Editing a minibinder against a zinc-ribbon protein

A tryptophan, set in a loop near a phenylalanine and a tyrosine, is the most distinctive residue of this binding site. The target is a zinc-ribbon domain containing protein from Betaproteobacteria, possibly a single domain of it, and the binder is a 63-residue minibinder.

Target sequence: MTISIDRSQWCRRSQRTTGHYDEDATEYEGIRCKCRLCTRSFVFTAEEQKNAYEVEKRFVWYLPKHCKECASHRESIEEPTKASRQEEGVSLNPVSC

Starting binder: PPPLPEGVDGDDAERILNRVLENTRTPEEVERWTAENAKKDGKVLAYSVVATAAISIIEAEAS

Every structure and outcome here is predicted by computation, and none is measured.

At the start, the binder's first and third helices meet around the target's Trp61. The third helix also reaches the target's Arg13 and Arg16, while the binder's N-terminal loop runs along target residues Thr18 to Glu23. Each variant is built on the best design so far, and edits always name binder positions.

Variant 1. Asn18Asp changes a first-helix residue that hydrogen-bonds to the backbone of the target's Asn93 and rests against Val95. What happens to predicted binding is that it goes down. The aspartate forms a salt bridge with the target's Arg13 instead, and the binder's N-terminal loop loses some contacts. The new charge pair apparently does not repay what is lost, and Asn18 stays.

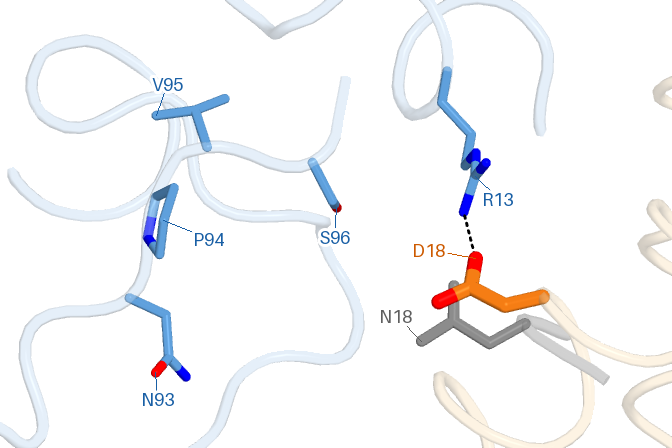
Asn18Asp near the target's Arg13, Asn93 and Val95, with the old side chain gray, the new one orange and target residues blue. Here and below, any dashes link polar atoms that lie close in one sampled model; the text follows the consensus of the predictions, so the two can differ.

Variant 2. Glu14Asp shortens a first-helix side chain that lies against the target's Phe59, Pro94 and Val95 and hydrogen-bonds to the Val95 backbone. The edit is predicted to render the binder far less potent, and it is dropped. No reliable binding pose emerges. Aspartate probably brings its charge to this greasy patch without enough length to cover it.

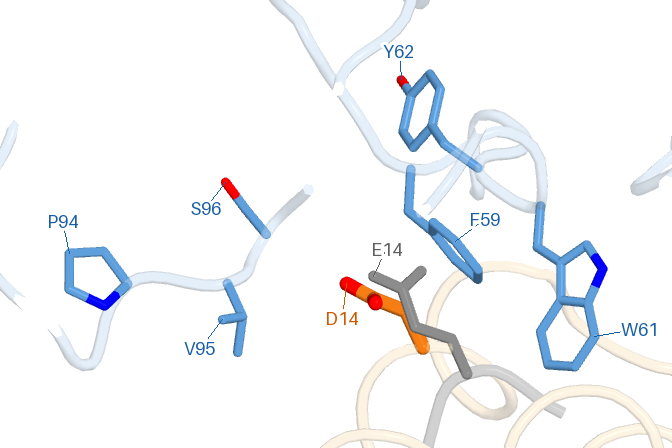
Glu14Asp with the target's Phe59, Pro94 and Val95.

Variant 3. Pro2Glu and Glu61Ala come together. The loop proline's backbone hydrogen-bonds to the target's Thr18, and the third-helix glutamate forms a salt bridge with the target's Arg13. If tested, this variant should come out behind the best design so far, so neither edit is kept. The binder shifts, Glu2 pairs backbone to backbone with the target's His20, and Ala61 makes no lasting contact. The lost salt bridge is a plausible cause, though the edits cannot be separated here.

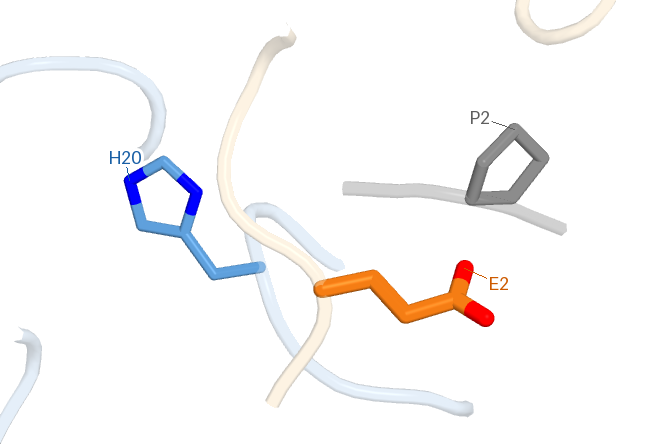
Pro2Glu beside the target's His20, with the old binder laid onto the new pose.

Variant 4. Glu14Met replaces the glutamate lying on the target's Phe59, Pro94 and Val95. Predicted binding goes up, and the edit is carried forward. Methionine gives up the hydrogen bond but nestles among the target's Phe59, Trp61, Tyr62 and Val95. A long, flexible, uncharged side chain seems to suit these aromatic rings better than an acid, which is costly to strip of water.

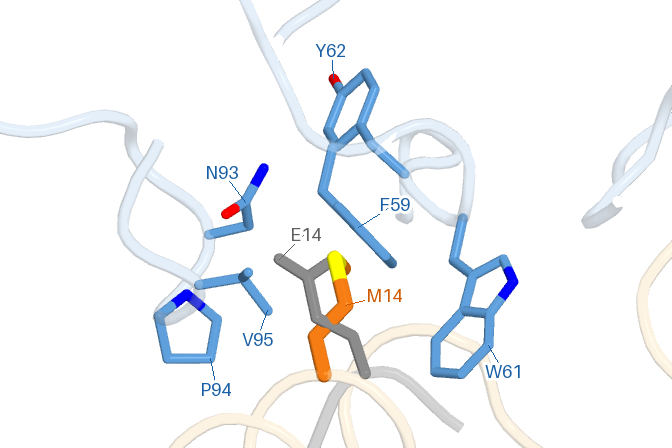
Glu14Met among the target's Phe59, Trp61, Tyr62 and Val95.

Variant 5. Asn18Asp returns, now alongside Met14, in a design where Asn18 only brushes the target's Pro94, Val95 and Ser96. The edit is expected to leave the binder about equally potent, and the best design so far stands. Aspartate likewise just grazes the target's Pro94 and Val95. Unlike in variant 1, the asparagine has no hydrogen bond to lose, which may explain why the same edit fares differently.

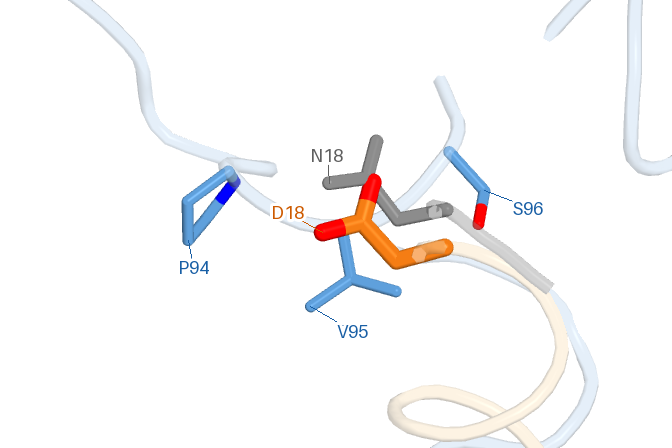
Asn18Asp beside the target's Pro94, Val95 and Ser96.

Variant 6. Pro2Asn and Pro3Lys replace neighboring prolines in the N-terminal loop. The first now makes a backbone hydrogen bond to the target's His20, which the second scarcely reaches. The pair should come out ahead in predicted binding, and both edits are kept. Asn2 pairs with the backbone of the target's His20 and hydrogen-bonds to Asp22, while Lys3 lies against the target's Ile31 and bonds to the Arg32 backbone. Replacing proline frees a backbone NH and loosens the chain, which may help the loop fit, but neither edit can be credited alone.

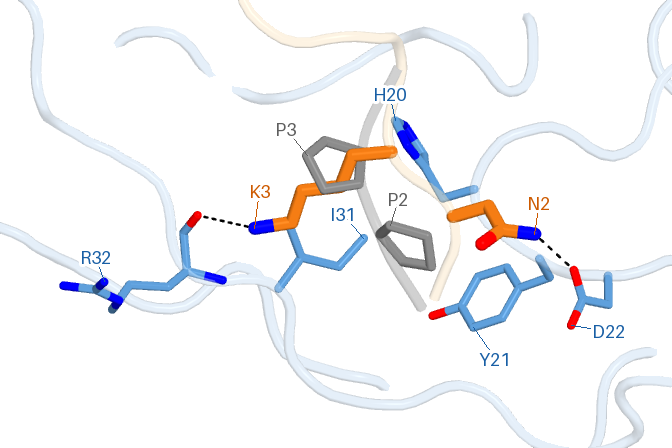
Pro2Asn and Pro3Lys with the target's His20, Asp22, Ile31 and Arg32.

Variant 7. Glu61Gly removes the side chain that forms a salt bridge with the target's Arg13. Computed binding falls steeply, and Glu61 stays. Glycine holds no stable contact with the target. Losing the charge pair probably hurts, and glycine may also fray the end of the helix, which could explain a larger drop than in variant 3.

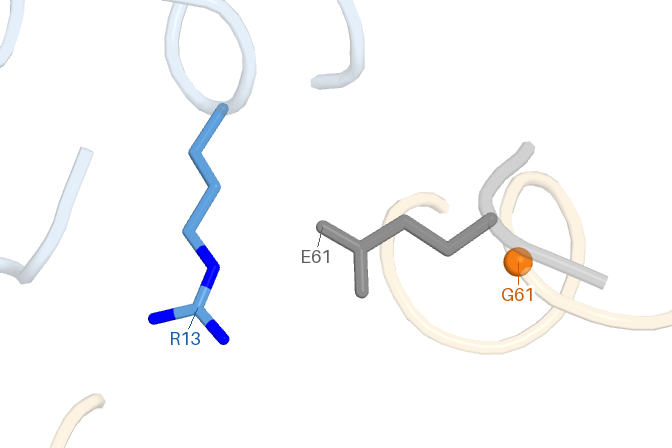
Glu61Gly opposite the target's Arg13.

Variant 8. Ile57Asp puts an acid in place of a third-helix residue that leans on the target's Arg13 and Arg16. In the prediction, this renders the binder much less potent, so it is discarded. The variant finds no dependable pose. An acid beside arginines looks attractive, but arginine also has a hydrocarbon stem and a flat face, which isoleucine presumably covers and aspartate cannot.

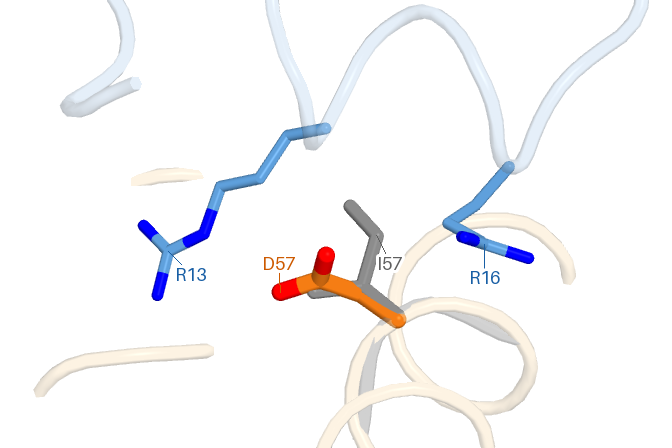
Ile57Asp, laid onto the earlier design's pose, with the target's Arg13 and Arg16.

Variant 9. Ala13Arg enlarges a small first-helix residue that sits against the target's Trp61. If tested, it should come out far behind the best design so far, and the alanine remains. No convincing complex is predicted. Although arginine can stack on tryptophan, there is probably no room for it where a methyl group already meets the ring.

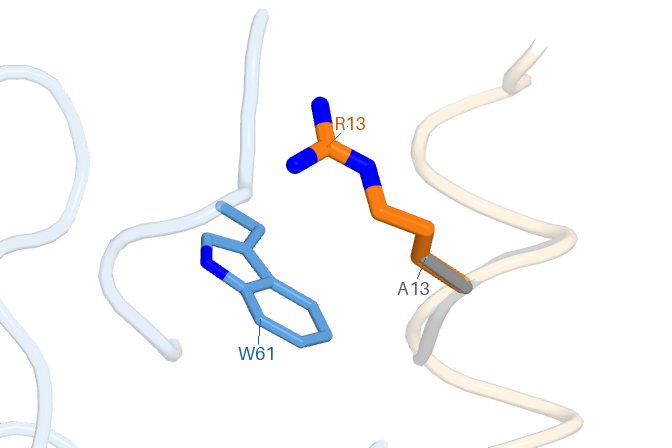
Ala13Arg, laid onto the earlier design's pose, with the target's Trp61.

Variant 10. Val20Ala trims a first-helix residue that has no persistent contact with the target. What happens to modelled binding is that it rises, and the edit is carried forward. Alanine also stays clear of the target, and the binder's Val49 loses touch with the target's Trp61. The contacts do not explain the gain. Alanine favors helices more than valine does, so the effect may lie within the binder's own fold.

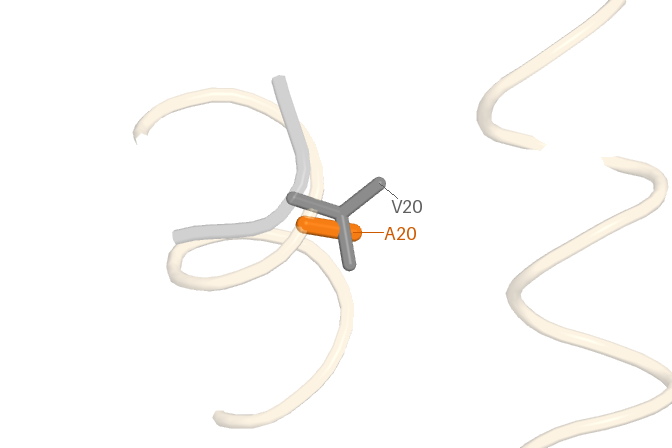
Val20Ala, with no target residue close enough to be drawn.

Variant 11. Lys3Asp and Leu4Ala alter the N-terminal loop. In the best design so far, Lys3 makes a backbone hydrogen bond to the target's Thr18 and lies along His20 and Tyr21. Leu4 pairs with the backbone of the target's Gly19 and touches Trp61. Together the edits are predicted to weaken the binder greatly, and both are dropped. No trustworthy pose remains. Alanine may leave the tryptophan partly uncovered, and aspartate may be repelled by the target's nearby Asp22, but their shares are unknown.

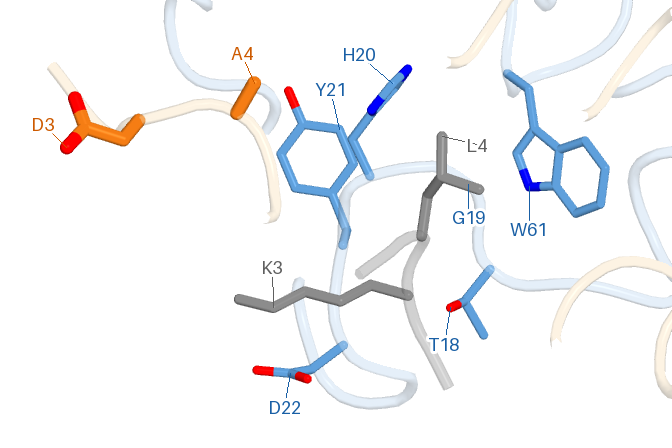
Lys3Asp and Leu4Ala, laid onto the earlier design's pose, with the target's Thr18 to Asp22 and Trp61.

Variant 12. Glu61Asp shortens the acid paired with the target's Arg13. It is expected to come out behind the best design so far, and glutamate is retained. The salt bridge survives, so the contacts alone do not account for the decline. Aspartate's shorter reach and poorer fit to a helix may both contribute.

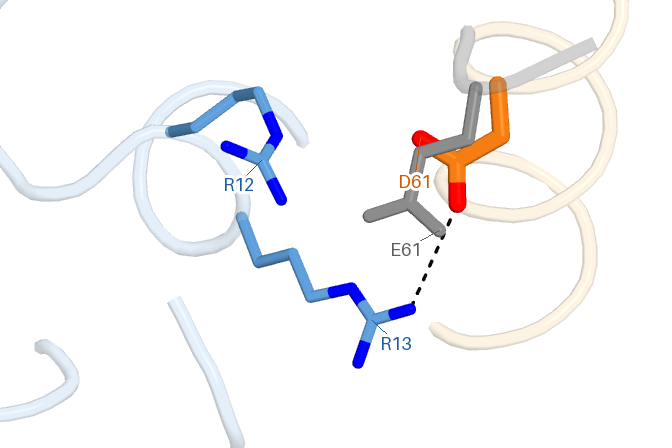
Glu61Asp with the target's Arg12 and Arg13.

Variant 13. Ala13Val and Asn18Lys both change the first helix. Ala13 meets the target's Trp61, while Asn18 now hydrogen-bonds to the backbone of the target's Pro94 and rests on Val95. Predicted binding drops sharply, and neither edit is kept. The binder cannot be placed with any certainty. Branched valine may crowd the tryptophan, as arginine seemed to in variant 9, but the lysine could also be responsible.

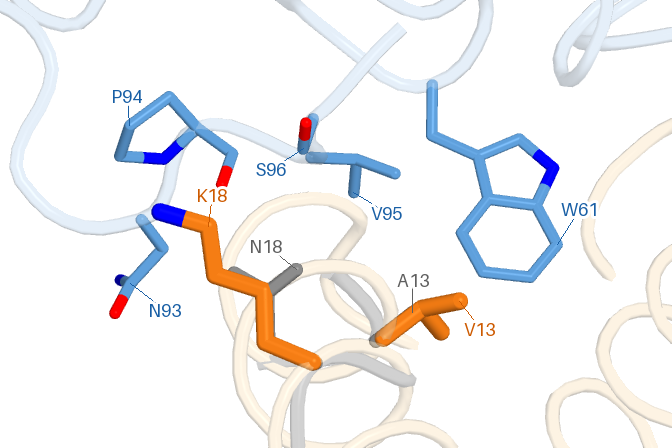
Ala13Val and Asn18Lys, laid onto the earlier design's pose, with the target's Trp61, Pro94 and Val95.

Variant 14. Lys3Leu replaces the lysine along the target's His20 and Tyr21, and Met14Glu restores the original acid among the target's Phe59, Trp61, Tyr62 and Val95. The combination may render the binder less potent, according to the prediction, and it is set aside. The pose moves, with Leu3 against the target's His20 and Ile31, and Glu14 touching the target's Phe59 and bonding to Ser96. The binder's Leu4, Asp11 and Ser56 lose their polar links to the target's Gly19, Arg36 and Arg16, respectively. Variant 4 suggests that giving up methionine contributes, while leucine's effect remains unresolved.

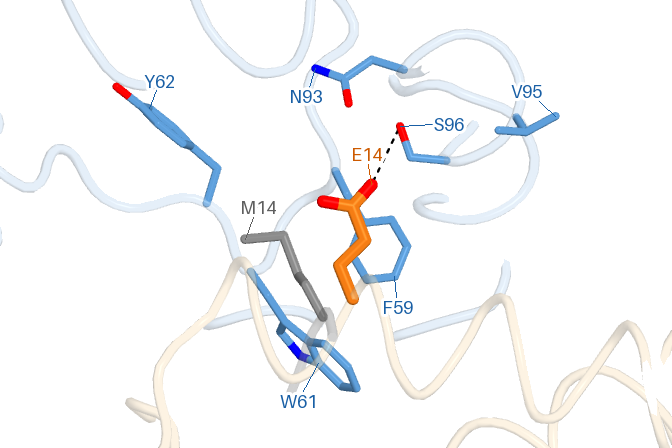
Met14Glu with the target's Phe59, Trp61, Tyr62, Val95 and Ser96.

Variant 15. Leu17Phe enlarges a first-helix residue tucked against the target's Phe59, Trp61 and Val95. If tested, it should trail the best design so far by a wide margin, so leucine stays. Phenylalanine still meets both aromatic residues but loses the target's Val95, and the binder's Ser56 no longer bonds to the target's Arg16. The rigid ring probably fits this space poorly, despite being hydrophobic.

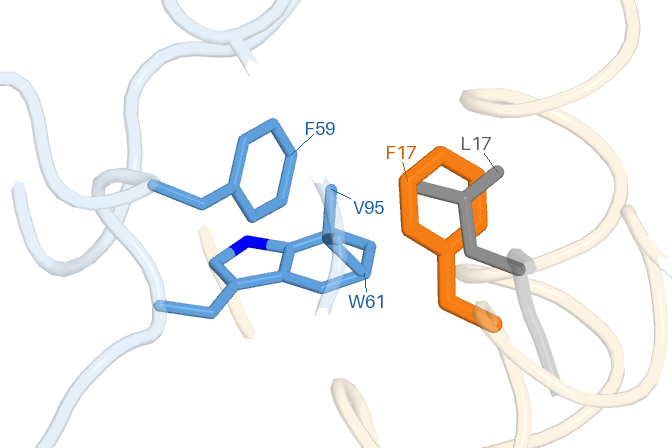
Leu17Phe with the target's Phe59, Trp61 and Val95.

Variant 16. Leu4Glu puts a charge on the loop residue that touches the target's Trp61 and pairs with the Gly19 backbone. Computed binding goes down a long way, and the edit is discarded. No credible pose is found. Glutamate could make the same backbone bond, so the likely loss is leucine's nonpolar contact with the ring, a reading that also fits variant 11.

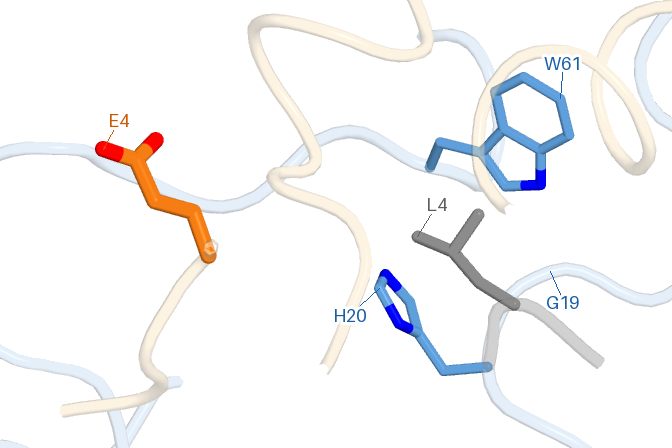
Leu4Glu, laid onto the earlier design's pose, with the target's Gly19, His20 and Trp61.

The best design overall is variant 10, which carries Pro2Asn, Pro3Lys, Glu14Met and Val20Ala. It is predicted to bind far better than the starting design, and its interface is modelled with confidence.

Final binder: PNKLPEGVDGDDAMRILNRALENTRTPEEVERWTAENAKKDGKVLAYSVVATAAISIIEAEAS

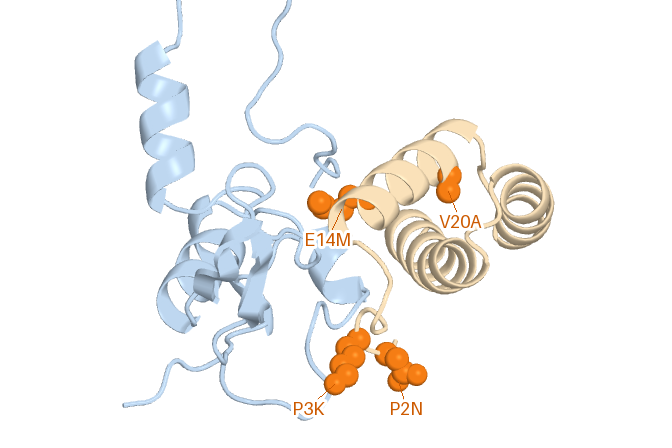
The whole final complex, with the target pale blue, the binder pale orange and side chains that differ from the start as orange spheres.

The predictions favor a snug nonpolar surround for the target's Trp61, supplied by the binder's Leu4, Ala13, Met14, Leu17, Val50 and Ala53. Binder position 13 appears to need a small side chain, position 14 a long uncharged one, and positions 4 and 17 do best with leucine among the residues tried. At the target's Arg13 and Arg16, the favored arrangement combines nonpolar cover from Ile57 with a salt bridge from Glu61 to Arg13. Around the edge, the binder's Asp9 and Asp11 pair with the target's Arg36, and Asp11 also with Lys65, though neither acid is varied here. Away from the interface, alanine is preferred to valine at binder position 20.

The predictions also favor an N-terminal loop with Asn2 and Lys3, taken as a pair, that makes backbone hydrogen bonds to the target's Thr18 and Gly19. They argue against acids at binder positions 4, 14 and 57, extra bulk at 13 and 17, and shortening or removing the acid at 61.